A phenylalanine on a helix rich in aromatic residues is the landmark of this site, which belongs to an ASCH domain-containing protein from Katanobacteria. The binder is an 80-residue miniprotein.

Target sequence: MQNNKTITFEAHHVELIKNGKKTSTWRFFDDKNLAVGDIVTLVKRPELVPFGTAKIEAIIEKRLDELTEEDKRGHESYVNDEEMYKKFSFYYSKEVRGDTLVKILRFNDINLFE

Starting binder: QRNYSIEIRAIELFGEPAYLVEVRYKGRTYTFIADEDGNIASPSIASLLYKLLSDPSKISEKALDQIVEFADDPLGDPPQ

Here is the predicted structure of the unmutated complex.
């Protein structure tokens, strides 16, 4: 059952979240109606298995080329902007460039399931 | 009679050769981009598409429905 209060992650990002190394996620073309304060279920792709919950701490929406270092905190980094655009574009199968709007979801209060 | 189609076209992205994979199913079109070597960056989508393309006789509505489910949810951050 699809739930507006879920966010999904690829397997290696799940490990980063469990280790406290990842506290934000970037979404493109995202039409979910999440709000600050929402409690979300963290879900692992591709099995769609819940692995925990978190609280949405902040939602930031800006052009990708206008992100500040503060905007990027808690997110993995890239070698340079061109490599970043390529990785997102191939992953999304849609062009992502500097003028593409990114939705940054920051989350805290992580509660991992057993 | 099949109720789906899969087409692959050569394209160029960021000055590099790539392939556009189009899956038409239940009146909707889903696209995926593979690199020059045929790799798809999303492991979830890659696994499903590989199975479909390597043995078309085993394509099922369940497998196609899984592609739709994964394609309809925001992807998030690309794997390393």
């Amino acid at each position: 059952m699809q739930n507006n209060k879920t966010i999904t992650f690829e397997a290696h990002h799940v490990e980063l979240i469990k280790n406290g190394k990842k506290t934000s996620t970037w979404r493109f073309f995202d039409d979910k109606n999440l709000a600050v304060g929402d409690i979300v279920t963290l879900v692992k792709r591709p099995e769609l298995v819940p692995f925990g919950t978190a609280k949405i701490e902040a939602i930031i929406e800006k052009r990708l080329d206008e992100l500040t270092e503060e905007d990027k905190r808690g997110h993995e980094s890239y070698v340079n902007d061109e490599e970043m655009y390529k990785k997102f574009s191939f992953y999304y199968s849609k062009e992502v460039r500097g003028d593409t709007l990114v939705k940054i979801l920051r989350f805290n209060d992580i509660n991992l399931f057993e | 009679q099949r109720n789906y189609s899969i087409e692959i076209r050569a394209i160029e992205l960021f000055g590099e050769p790539a392939y556009l994979v189009e899956v038409r199913y239940k009146g909707r079109t889903y696209t995926f981009i593979a690199d020059e070597d045929g790799n798809i960056a999303s492991p979830s989508i890659a696994s499903l598409l590989y199975k479909l393309l390597s043995d078309p006789s085993k394509i099922s509505e369940k497998a196609l429905d899984q592609i739709v489910e994964f394609a309809d949810d925001p992807l998030g951050d690309p794997p390393q």

That landmark is target Phe90, surrounded at the start by binder Leu13, Ala18, Ile33 and Ala41. The binder's tail runs past target Tyr91 and Tyr92 toward a polar patch around Lys22 and Thr25. All structures and binding effects here come from a prediction model's assessment of the interface, and none is measured. Mutations are always in the binder, and each round is compared with the parent sequence, the best design so far.

## Round 1: position 34

p.Ala34Met comes out ahead in the prediction and is kept. This strand residue only grazes target Phe90, both before and after, so the contacts don't explain the gain.

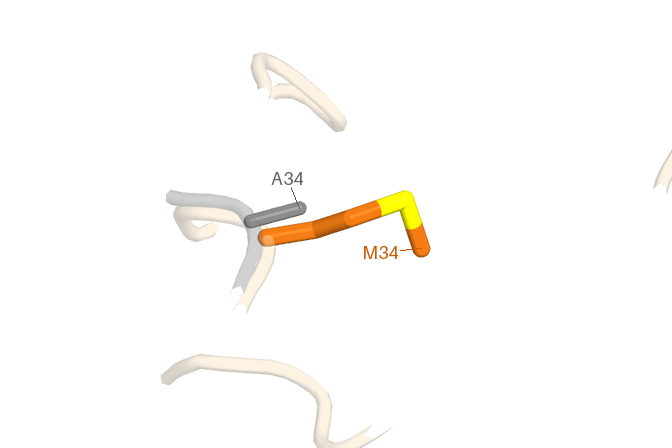
Close-up of p.Ala34Met, with the old side chain gray and the new one orange; target residues, blue in these views, are too distant to appear here. These views use one predicted model apiece and draw its polar contacts as dashes; the text goes by what most predictions agree on, which may be fewer bonds.

## Round 2: positions 13 and 75

The pair p.Leu13Phe and p.Leu75Asp ranks better, and both join the parent sequence. On the first strand, Leu13 reaches only target Phe90, whereas the broader ring also covers Ser89, Ser93, Lys94 and Glu95.

In the tail, Leu75 lies against target Tyr91 and Tyr92. Aspartate instead hydrogen-bonds to target Thr8 and forms salt bridges with Arg27 and Lys32, despite the like charge of nearby Asp30. Either change could help, and this round cannot separate them.

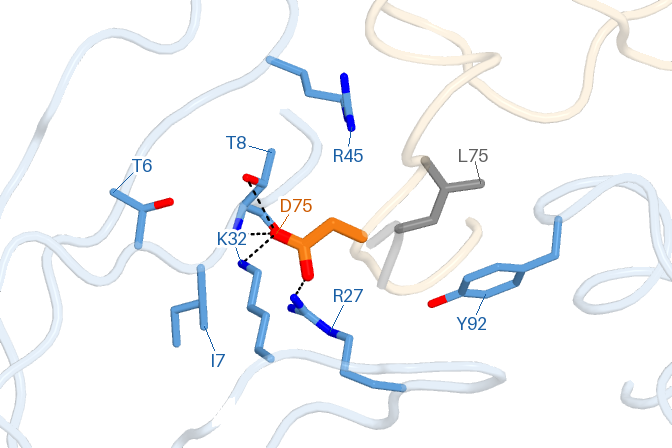
The p.Leu75Asp mutation with target Thr8, Arg27, Lys32, Arg45 and Tyr92.

## Round 3: positions 13, 34 and 66

With p.Phe13Leu, p.Met34Ala and p.Gln66Glu, predicted affinity falls sharply. Position 13 shrinks back to touching target Phe90 alone, position 34 remains peripheral, and Glu66 loses the glutamine's contact with target Pro46. Binder Glu69 also loses its salt bridge to target Arg45. The smaller footprint at 13 is a plausible cause, but any of these mutations may contribute.

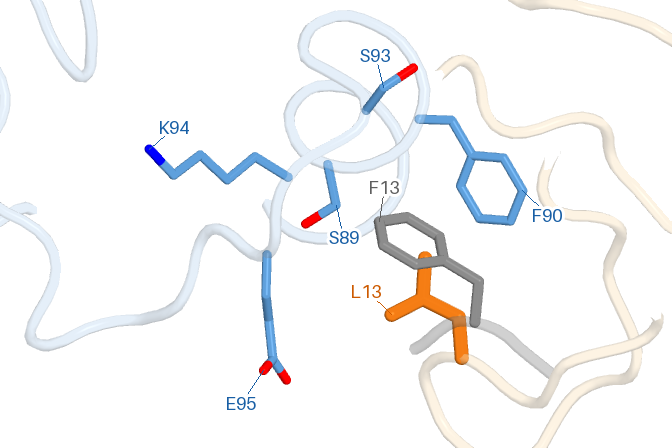
The p.Phe13Leu mutation beside target Ser89, Phe90, Ser93, Lys94 and Glu95.

## Round 4: positions 70 and 77

Combining p.Phe70Gly with p.Asp77Val ranks far worse, and the model cannot place the binder reliably. In the parent sequence, Phe70 rests against target Arg45 and Tyr91. Asp77 pairs with target Lys22 and hydrogen-bonds to Thr25, His75 and the Trp26 backbone. Glycine removes the ring and may loosen its helix, while valine cannot make the carboxylate's bonds. Which loss matters more is unresolved.

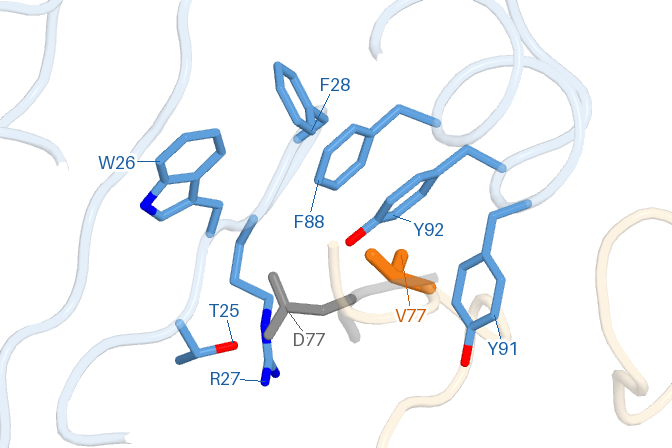
The p.Asp77Val variant laid onto the earlier pose, near target Thr25, Trp26, Arg27 and Tyr91.

## Round 5: position 13

p.Phe13Tyr is predicted to be strongly deleterious. Tyrosine gains a hydrogen bond to the backbone of target Ser89 and still touches Phe90, but gives up Ser93, Lys94 and Glu95. Binder Ser44 also loses its hold on target Glu10 and Pro46. Accommodating the hydroxyl probably moves the ring, at a cost the new bond does not repay.

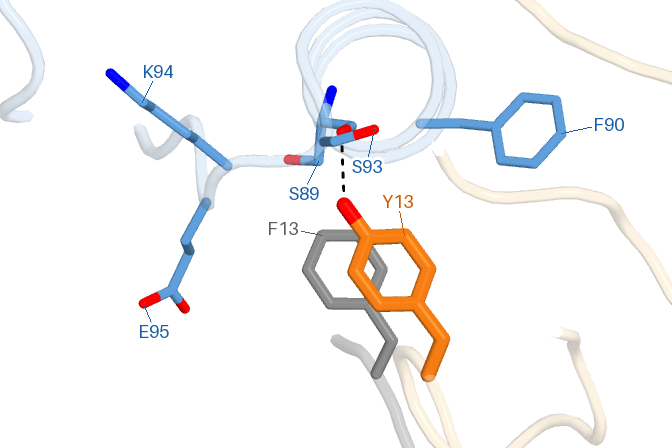
The p.Phe13Tyr mutation with target Ser89, Phe90, Ser93, Lys94 and Glu95.

## Round 6: position 13

p.Phe13His comes out far behind in the prediction. Histidine hydrogen-bonds to target Ser93 and the Phe90 backbone, but covers less surface, and the pose shifts. Binder Phe14 leaves target Tyr85 and Lys86, and binder Ile33 leaves Phe90. Taken with leucine and tyrosine, this suggests that the spot favors a broad, wholly nonpolar ring.

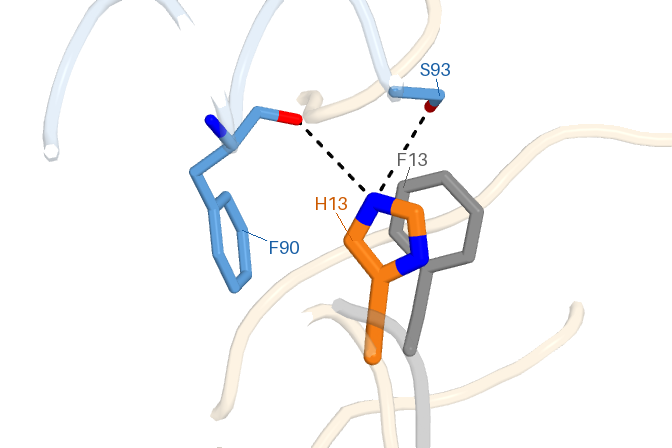
The p.Phe13His mutation near target Phe90 and Ser93, with the old binder laid onto the new pose.

## Round 7: positions 14, 34 and 41

Predicted affinity rises with p.Phe14Met, p.Met34Val and p.Ala41Gly, and all are carried forward. Flexible Met14 keeps the loop's contacts with target Tyr85, Lys86, Ser89 and Glu95 and extends to Arg97. Val34 stays at the fringe of target Phe90, while Gly41 only brushes Phe90 and Tyr91, where alanine sat more firmly. Binder Pro78 gains a backbone hydrogen bond to target Tyr78. The benefit belongs to the set as a whole.

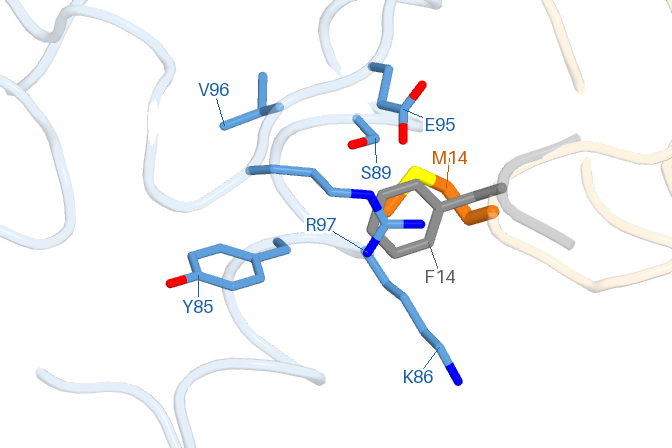
The p.Phe14Met mutation among target Tyr85, Lys86, Ser89, Glu95 and Arg97.

## Round 8: position 73

p.Asp73Asn ranks worse. This loop residue keeps its backbone hydrogen bond to target Arg45, and binder Asp77 even gains one to target His13, so the contacts offer no clear explanation. The negative charge may be useful near target Lys32 and Arg45, its salt-bridge partners in the starting design.

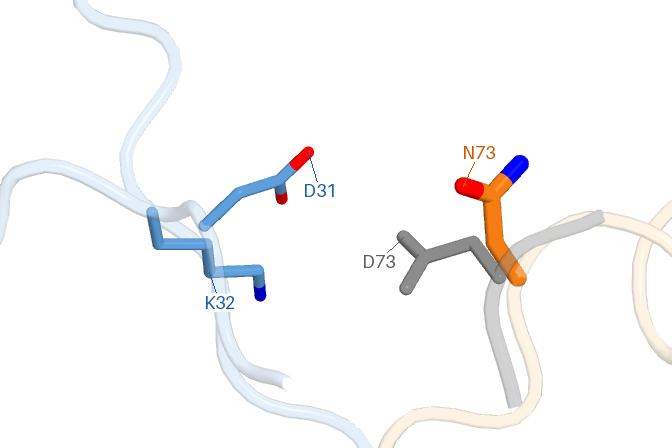
The p.Asp73Asn mutation near target Asp31 and Lys32.

## Round 9: position 75

p.Asp75Glu is predicted to be neutral, so aspartate stays. Glutamate preserves the hydrogen bonds to target Thr8 and the salt bridges to Arg27 and Lys32, and also touches Ile7. The patch appears to accept either length as long as a carboxylate reaches it.

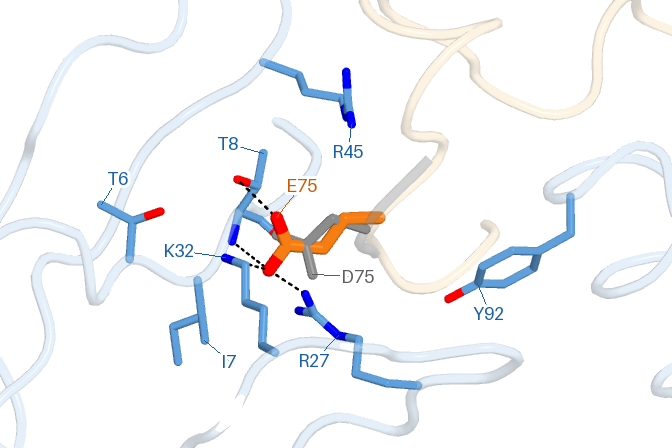
The p.Asp75Glu mutation with target Ile7, Thr8, Arg27 and Lys32.

## Round 10: position 48

p.Leu48Gln ranks about level with the parent sequence and is not adopted. On the binder's first helix, leucine only skims target Pro46, and glutamine finds no lasting partner. Binder Gln66 also slips off Pro46, which suggests that these edge contacts contribute little.

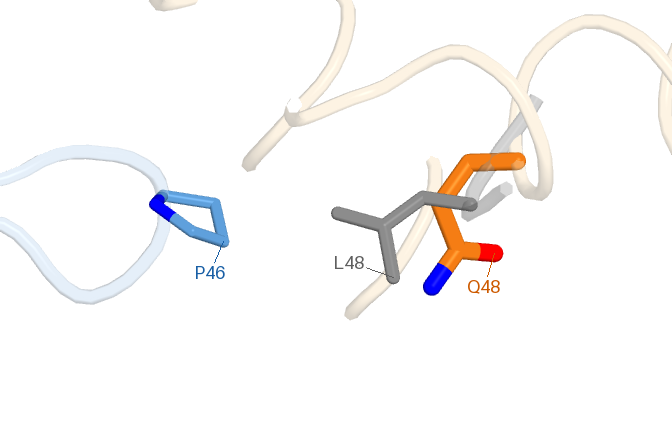
The p.Leu48Gln mutation beside target Pro46.

## Round 11: position 35

Predicted affinity falls with p.Asp35Trp. The loop aspartate touches target Phe90, and tryptophan adds Lys86. Elsewhere, binder Gln66 loses target Pro46 and binder Pro78 no longer nestles against target Tyr78. The bulky ring may nudge the binder out of position, or the acid may be missed near Lys86.

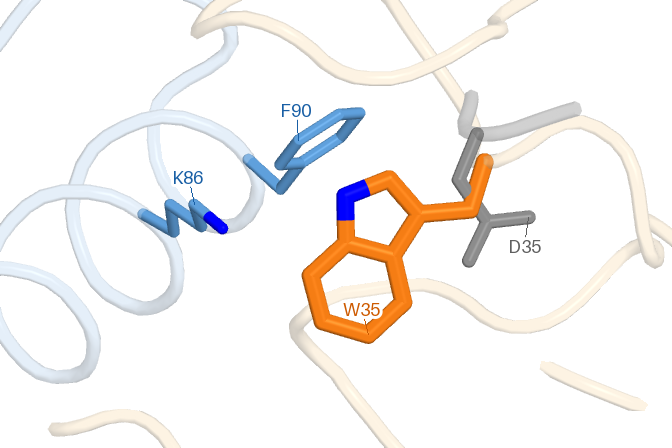
The p.Asp35Trp mutation with target Lys86 and Phe90.

## Round 12: positions 35, 75 and 77

Together, p.Asp35Lys, p.Asp75Glu and p.Asp77Leu are predicted to be highly deleterious. Lys35 still touches target Phe90, and Glu75 retains the salt bridges to Arg27 and Lys32. Leu77 abandons target Lys22, Thr25, Trp26 and His75, making only glancing contact with Glu10 and Tyr91. Binder Gly76 and Pro78 lose backbone hydrogen bonds too.

Since Glu75 alone is neutral, suspicion falls on the lost Asp77 network, though the charge reversal at 35 may share the blame.

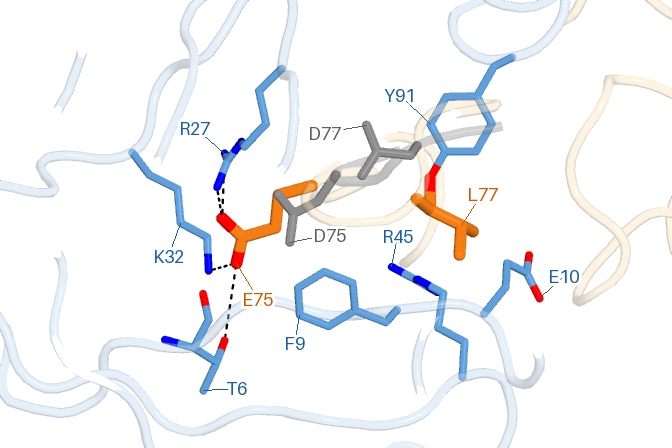
The p.Asp77Leu and p.Asp75Glu mutations near target Glu10, Arg27, Lys32 and Tyr91.

## Round 13: positions 33 and 78

The variant with p.Ile33Gln and p.Pro78Tyr lands far behind in the prediction, without a dependable binding pose. In the parent sequence, strand residue Ile33 lies against target Phe90 and Ser93, and Pro78 fits among target Tyr78, Lys87, Phe88 and Tyr91. Glutamine makes a greasy contact polar, while tyrosine adds bulk and frees a constrained backbone. Either could be responsible.

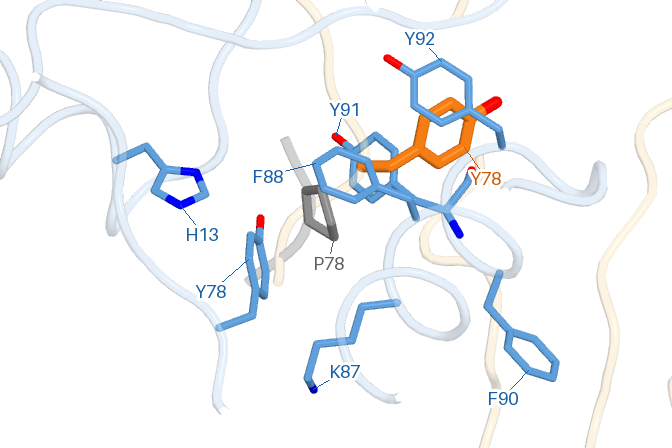
The p.Pro78Tyr variant laid onto the earlier pose, among target Tyr78, Lys87, Phe88 and Tyr91.

## Round 14: position 73

p.Asp73Glu ranks much worse. The backbone hydrogen bond to target Arg45 fades to a faint contact, binder Glu69 loses its salt bridge to that arginine, and binder Ser44 loses a backbone bond to target Glu10. Charge alone is evidently not enough. Given the asparagine result, the loop seems to need both aspartate's short reach and its charge.

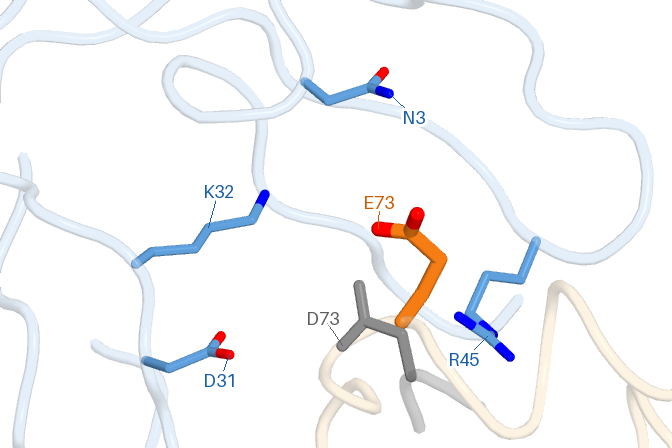
The p.Asp73Glu mutation near target Asp31, Lys32 and Arg45.

## Round 15: position 40

p.Ile40Pro is predicted to be beneficial and enters the parent sequence. Neither residue makes sustained contact with the target, although binder Phe13 regains contact with target Ser93. Proline may steady the loop leading into the first helix, but that is conjecture.

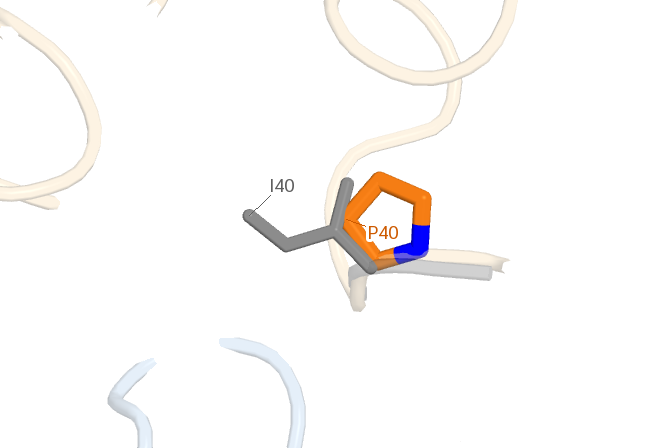
The p.Ile40Pro mutation, with no target residue close enough to draw.

## Round 16: positions 41, 69 and 74

Predicted affinity drops steeply with p.Gly41Ser, p.Glu69Met and p.Pro74Arg. Ser41 presses closer than glycine to target Phe90 and Tyr91 and bonds to the Lys87 backbone. Met69 still touches target Leu48 but cannot form the salt bridge to Arg45. Arg74 stays against target Tyr91 and Tyr92, adding hydrogen bonds to Ser93 and the Tyr91 backbone.

Meanwhile, binder Phe13 loses target Ser93 and Glu95. The new bonds may fail to offset a lost ion pair and a looser tail, though no mutation is isolated.

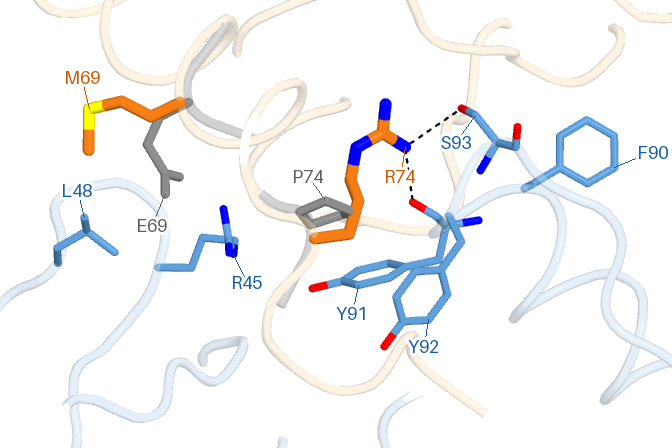
The p.Pro74Arg and p.Glu69Met mutations with target Arg45, Leu48, Tyr91, Tyr92 and Ser93.

## Round 17: position 75

On its own, p.Asp75Leu ranks far worse. Leucine returns to target Tyr91 and Tyr92, forfeiting the bonds to Thr8, Arg27, Lys32 and Arg45. Contacts loosen as far away as binder Phe13, Met14 and Asp35. This isolates the value of the acid and suggests that it helps seat the whole binder.

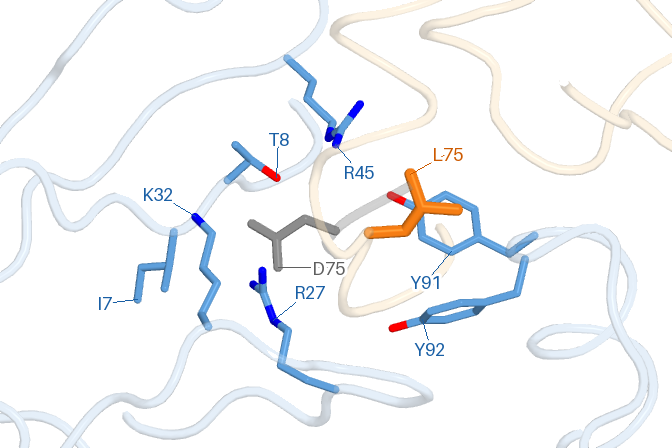
The p.Asp75Leu mutation with target Thr8, Arg27, Lys32, Tyr91 and Tyr92.

## Round 18: positions 41 and 75

Pairing p.Gly41Val with p.Asp75Leu comes out far behind in the prediction. Valine, like glycine, is only in marginal contact with target Phe90 and Tyr91. Leu75 lies against target Tyr91 and Tyr92 and makes backbone hydrogen bonds to Arg27 and Tyr92, but the salt bridges are gone. The previous round shows that this mutation suffices for a large loss, so little can be said about valine.

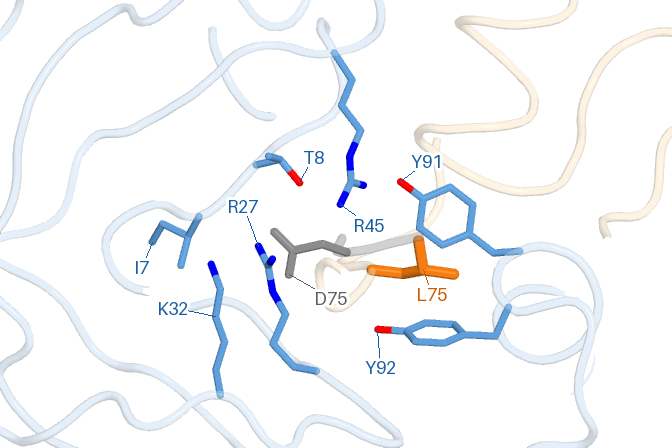
The p.Asp75Leu mutation in this variant, near target Thr8, Arg27, Lys32, Tyr91 and Tyr92.

## What the target wants

The best design is the one from round 15, which ranks far better than the start and has a confidently predicted interface. It carries p.Leu13Phe, p.Phe14Met, p.Ala34Val, p.Ile40Pro, p.Ala41Gly and p.Leu75Asp.

Final binder: QRNYSIEIRAIEFMGEPAYLVEVRYKGRTYTFIVDEDGNPGSPSIASLLYKLLSDPSKISEKALDQIVEFADDPDGDPPQ

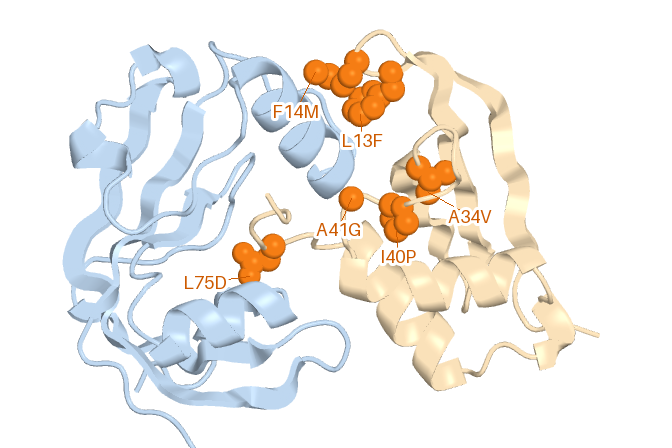
The final complex, with the target pale blue, the binder pale orange and side chains that differ from the start as orange spheres.

The predictions favor nonpolar cover around target Phe90 and an acidic tail. The clearest preferences in the binder are phenylalanine at 13, aspartate at 73, and either aspartate or glutamate at 75, facing target Thr8, Arg27 and Lys32. Proline at 40 helps, apparently indirectly.

Evidence from combined mutations supports keeping binder Asp77 in its polar pocket, Glu69 opposite target Arg45, and nonpolar Ile33, Phe70, Pro74 and Pro78 against the target's aromatics. Met14, Val34 and Gly41 are favored as a group, while position 48 tolerates glutamine.

The predictions argue against polar rings at 13, tryptophan at 35, lengthening or neutralizing Asp73, and trading the tail's acids for hydrophobic side chains. An added hydrogen bond is no assurance of higher predicted affinity when established contacts loosen around it.